Nanobody mutations against ribonuclease VapC

The target was ribonuclease VapC from Actinomycetes.

Target sequence: MIVVDTGPLVAAALSGDTNHNRCVELFTSLHLNAEQLIVPAFVVTEVCFLLEREGGPKLEAGFVRSLAVGDFVVAQADAAALDRIAELISKYADLPLGLVDASVVALAEQLGVQEIATLDRRHFSVVRPHHVNAFTLLP

Starting nanobody, numbered sequentially along the chain: QVQLQESGGGLVQPGGSLRLSCAASGDTSKIIVMGWYRQSPGKQRELVATILNFGMTNHVYSVKGRFTISRENAKNAWYLQMNSLKPEDTGVYYCHAKYGRRGESWGQGTQVTVSS

All structures and effects described here were computed, not measured by experiment.

The first candidate carried I31Y in CDR1 and R101Y in CDR3. Its predicted affinity, set against the starting sequence, came out behind. Position 31 traded a faint contact with target V69 for one with D71, and Y101 rested on target loop residue Q36 as the arginine had. Neither ring found much new surface, and binder V33 lost target L32. Both mutations were dropped.

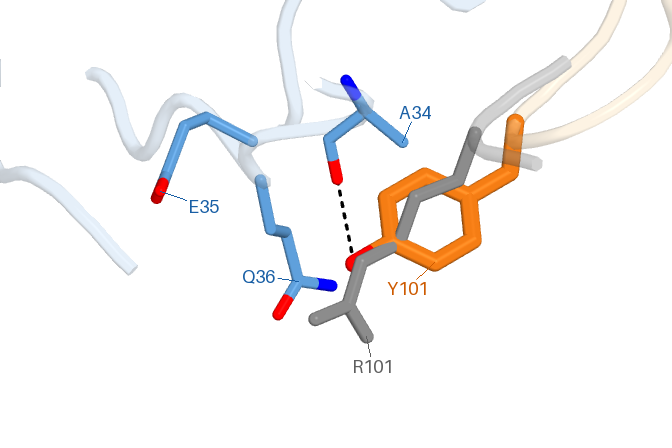
R101Y near target A34, E35 and Q36, with the old side chain gray, the new one orange and target residues blue. These views use one predicted model apiece and draw its polar contacts as dashes; the description keeps to bonds found in a majority of the models.

Next came M56Q in CDR2. Predicted outcome: about the same affinity. The methionine had no stable partner, whereas the glutamine amide hydrogen-bonded to the backbone of target A12 and the side chain lay against V24. However, binder F54 moved off target L9, A12 and F27 toward L59 and G62, which may have offset the gain. The parent sequence stayed unchanged.

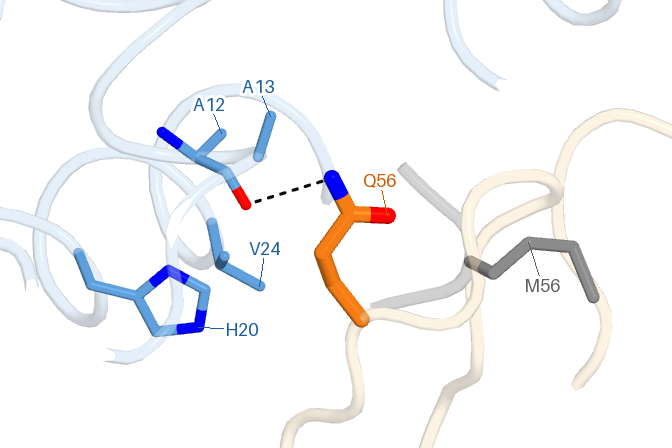
M56Q near target A12, A13, H20 and V24, with the old binder overlaid on the new pose.

The CDR2 pair N53R and N58S pushed predicted binding upward. N53 had hydrogen-bonded to target D71, while the longer, positive arginine formed a salt bridge with that aspartate and reached V69. Position 58 made no lasting contact in either form, so the arginine was the likelier cause, though it was not tested alone. Both mutations entered the parent sequence.

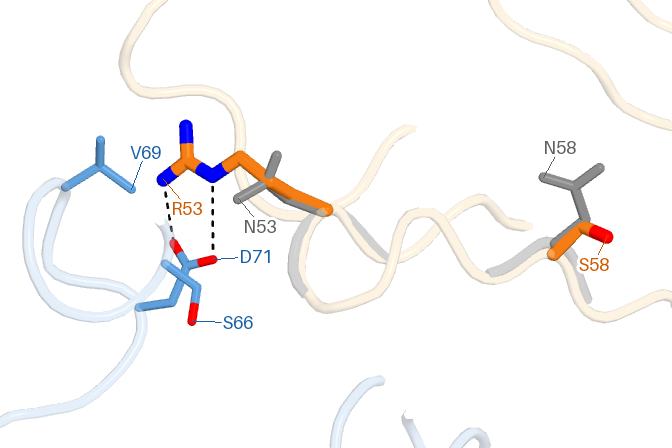
N53R and N58S, with target S66, V69 and D71.

With V33A in CDR1 and R102Y in CDR3, modelled affinity came out far behind the parent sequence. V33 had packed against target L32, and R102 had only grazed A34. The candidate could not be placed reliably on the target, so the loss of hydrophobic bulk at 33 remained only a possible explanation. Neither mutation was kept.

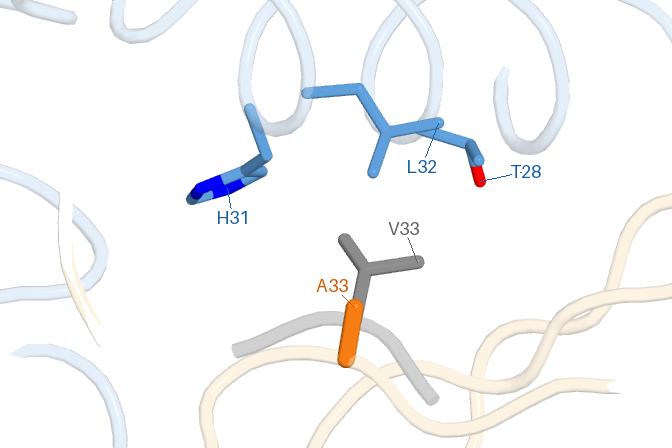
V33A near target T28, H31 and L32.

For T50R in CDR2, the prediction was a large loss of affinity. The compact threonine had sat against target T28, on a helix. No dependable pose emerged with arginine, perhaps because a long, charged side chain could not fit there. Threonine stayed.

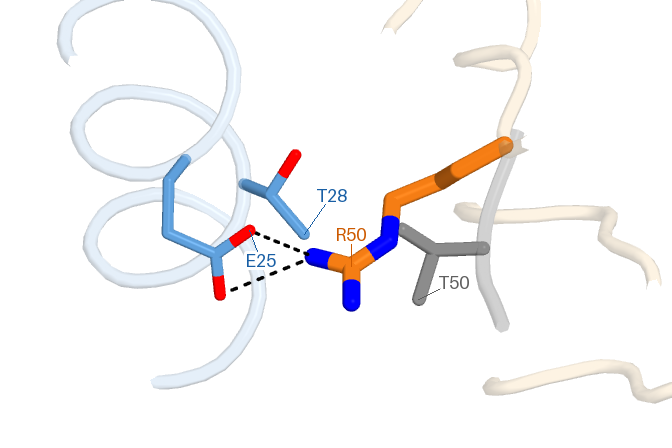
T50R near target E25 and T28.

Combining R53H with R101K drove expected binding sharply downward. R53 had supplied the salt bridge to target D71 and contact with V69, and R101 had lain against A34. Histidine is shorter and mostly uncharged, making it a doubtful substitute in that bridge, but the pose was too uncertain to assign blame. Both were discarded.

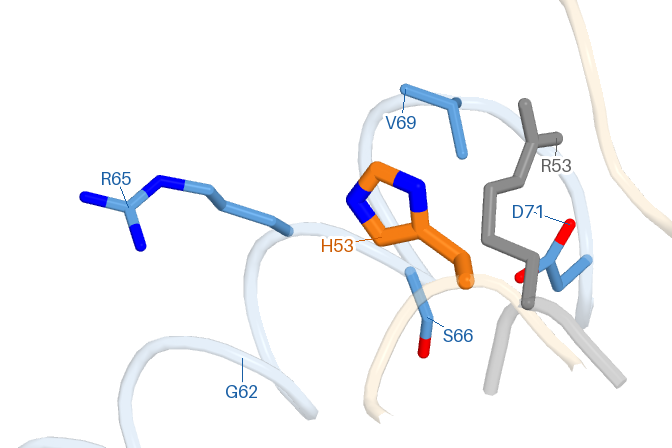
R53H near target G62, R65, S66, V69 and D71.

The candidate with T57W in CDR2 and R102K fell far behind the parent sequence in predicted affinity. T57 had touched target V24, and tryptophan added S15 and H20. Lysine at 102 brushed A34 just as arginine had. The contacts did not explain the loss, and the wider footprint was not carried forward.

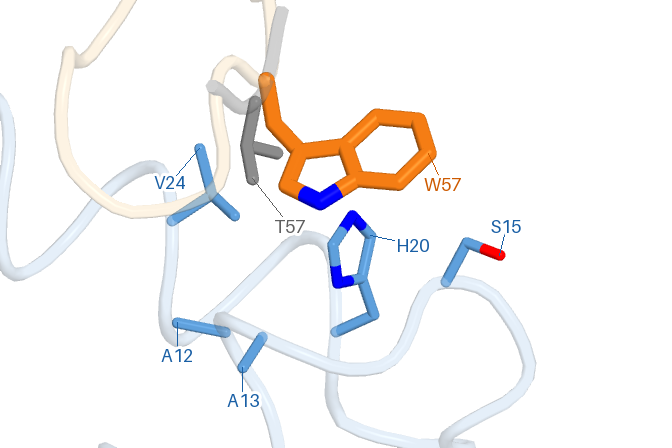
T57W near target A12, A13, S15, H20 and V24.

R53N and F54L were tried together in CDR2. Computed outcome: loss of affinity. Asparagine replaced the salt bridge to target D71 with a hydrogen bond and gave up V69. Leucine kept the phenylalanine's hydrophobic partners, target L9, A12, F63 and F72, and added A13 and F27. The lost charge pair seemed the likelier cause, though the two effects were not separated. The parent sequence stood.

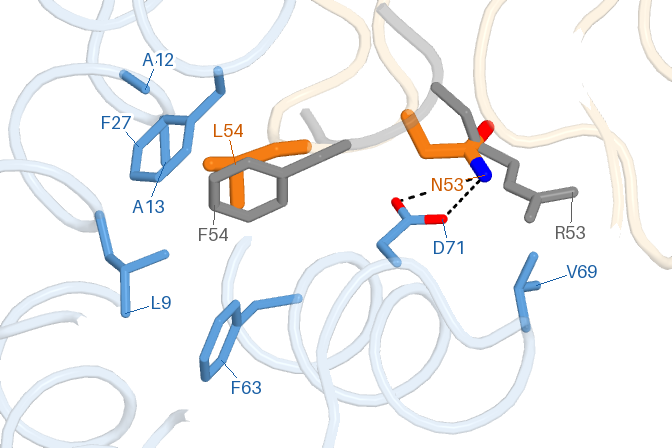
F54L and R53N, with target L9, A12, A13, F27, F63, V69 and D71.

On its own, F54M moved predicted binding upward. Methionine left target L9, A12 and F72, kept F63 and picked up its helix neighbour G62. Meanwhile binder L52 gained target T28, R53 packed against D71, and M56 reached V24, although binder T57 and Y61 each lost a contact. The flexible side chain may have let CDR2 settle better than the rigid ring had. M54 joined the parent sequence.

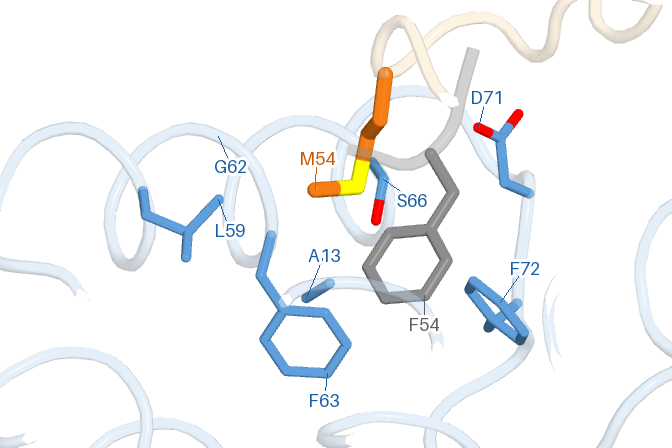
F54M near target A13, L59, G62, F63, S66, D71 and F72.

The modelled affinity of the R102M variant came out about even with the parent sequence. The arginine's slight touch on target A34 disappeared, suggesting that this CDR3 position contributed little. Binder K98 gained a hydrogen bond to the backbone of target L32, while R53 and M54 each lost some packing. The mutation was not adopted.

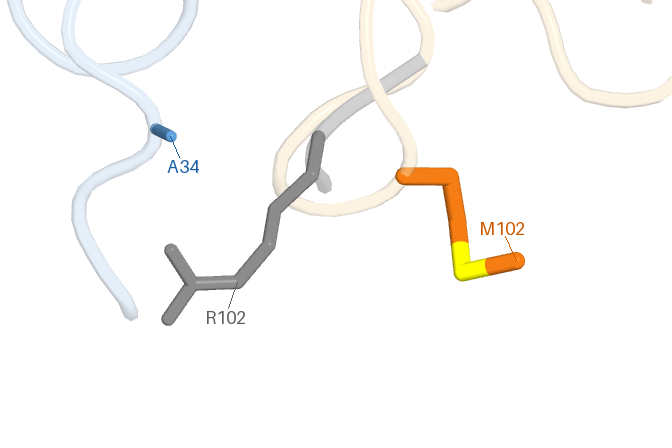
R102M near target A34.

For L52N with M56E, both in CDR2, the computed result was a large loss of affinity. Leucine had packed against target T28, but the polar asparagine only skimmed V24. Glutamate at 56 kept target V24 and exchanged A12 for H20. The binder shifted, and R53 and M54 lost packing as well, so the disturbance appeared to spread along the loop. Both mutations were rejected.

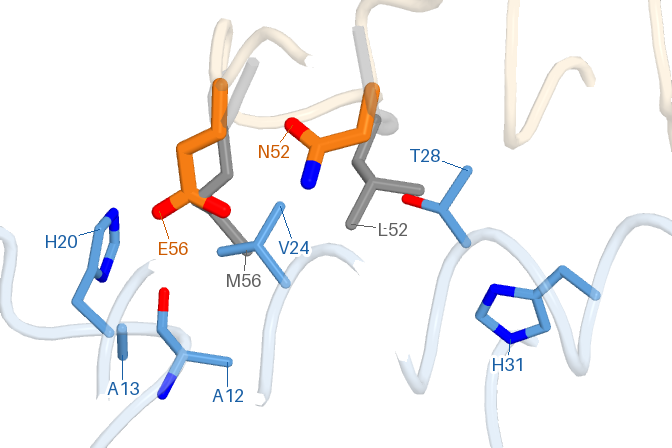
M56E and L52N, with target A12, A13, H20, V24, T28 and H31.

K30R in CDR1, together with M56Q, raised predicted binding. Lysine had no regular partner, and arginine only just reached target V69. Glutamine kept the methionine's contact with target V24 and replaced its packing on A12 with a backbone hydrogen bond. M56Q alone had been neutral earlier, so the gain could have reflected R30, the changed neighbours R53 and M54, or both. The pair entered the parent sequence.

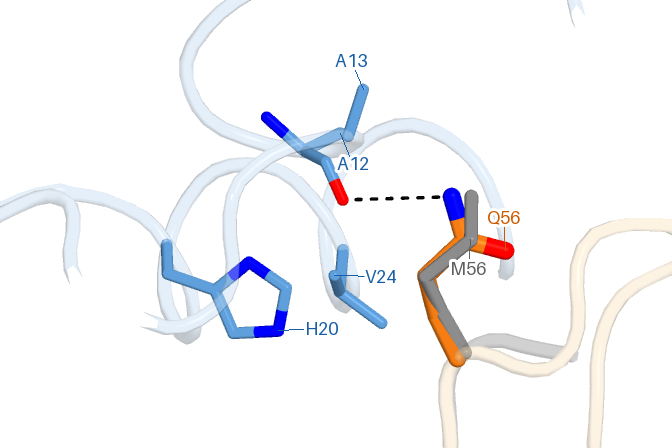
M56Q near target A12, A13, H20 and V24.

Set against this parent sequence, the S58N and R101N variant came out behind in expected affinity. Position 58 grazed target E25 either way. R101 had spanned target loop residues A34 and Q36, whereas the shorter asparagine hardly reached A34, and binder K98 lost target H31. Reduced reach in CDR3 was a plausible cause. Neither mutation was retained.

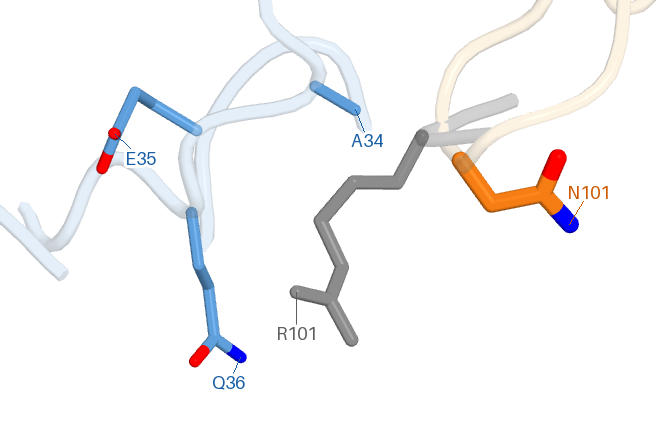
R101N near target A34, E35 and Q36.

L52G was tested alone. Predicted outcome: a large loss of affinity. Removing the side chain erased the packing against target T28. Binder V33 also lost target H31, and Q56 lost its hydrogen bond to A12, which suggested that leucine supported the surrounding interface too. Glycine may also have loosened CDR2. Leucine stayed.

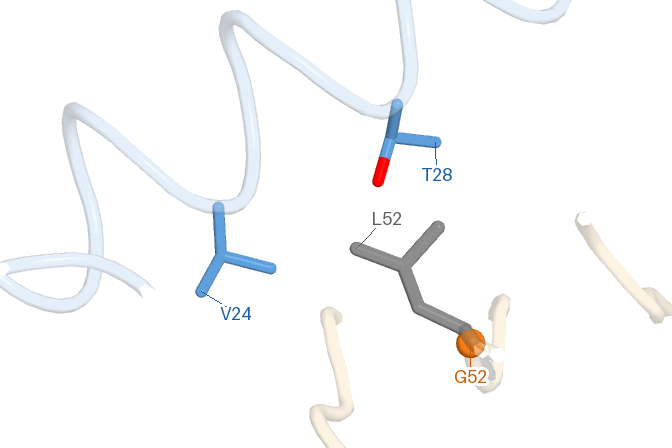
L52G near target V24 and T28.

R53N with Q56I sent modelled binding steeply downward. Arginine had lain along target S66, V69 and D71 and made the salt bridge, while asparagine scarcely met D71. Isoleucine, with no polar side-chain group, lost the bond to target A12 and contacted G62 rather than V24. A new hydrogen bond from binder R30 to the target V69 backbone apparently did not compensate. Both were dropped.

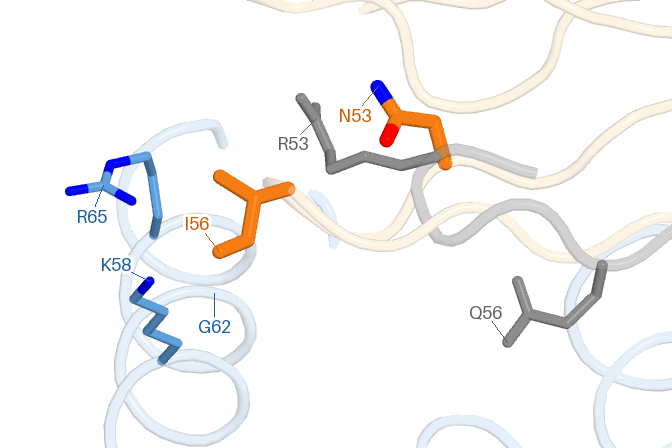
Q56I and R53N, with target K58, G62 and R65 and the old binder overlaid on the new pose.

The predicted affinity of the L52S and S58N variant came out far behind the parent sequence. The small, polar serine lost target T28 and found no replacement. Asparagine at 58 remained marginal, brushing target V24 as well as E25. The result resembled L52G and again pointed to missing hydrophobic bulk at 52. The parent sequence was unchanged.

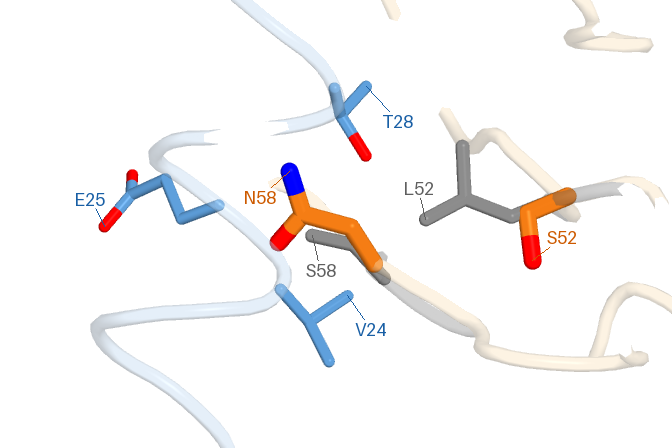
L52S and S58N, with target V24, E25 and T28.

For I32P in CDR1 with L52N, the calculation gave a large loss of affinity. Isoleucine had touched both H31 and D71 on the target, and proline kept only H31. Asparagine at 52 again left target T28 for a slight contact with V24, while binder M54 lost target G62 and F63. Since every replacement of L52 had fared badly, the proline's own cost was unclear. Neither was kept.

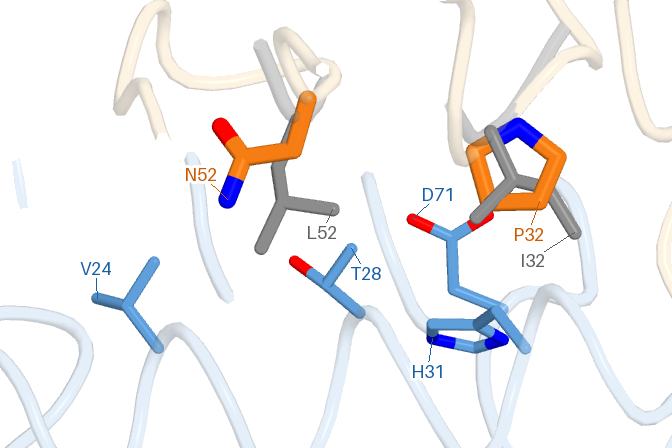
I32P and L52N, with target V24, T28, H31 and D71.

The best design was the one reached with K30R and M56Q, which also carried N53R, F54M and N58S. It had a confidently modelled interface and was predicted to bind far better than the start.

Final sequence: QVQLQESGGGLVQPGGSLRLSCAASGDTSRIIVMGWYRQSPGKQRELVATILRMGQTSHVYSVKGRFTISRENAKNAWYLQMNSLKPEDTGVYYCHAKYGRRGESWGQGTQVTVSS

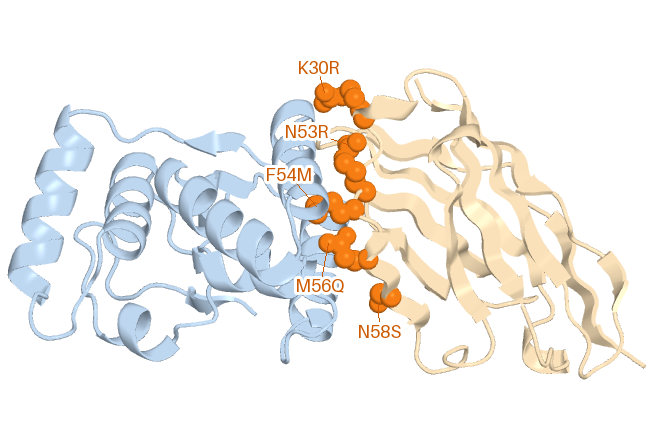
The final complex, with the target pale blue, the binder pale orange and the side chains that differ from the start as orange spheres.

The predictions favored a binder that held this mostly helical surface mainly through CDR2. They preferred a bulky hydrophobic leucine at 52 and a compact threonine at 50, both against target T28, and a flexible methionine at 54 against target G62 and F63. Arginine at 53 suited target D71, pairing its charge while lying along S66 and V69. Glutamine at 56 offered a hydrogen bond to the target A12 backbone, though its benefit was seen only in combination. Around this core, binder I32 and V33 covered target H31 and L32, and the long side chains of K98 and R101 reached the target loop at A34, with R101 extending to Q36. Binder positions 30, 58 and 102 made little contact.

The clearest changes to avoid were glycine at 52 and arginine at 50. On the evidence of paired mutations, the predictions also disfavored polar residues at 52, shorter replacements for R53 or R101, alanine at 33, glutamate or isoleucine at 56, and tryptophan at 57. Touching more of the target was not in itself enough to improve predicted binding.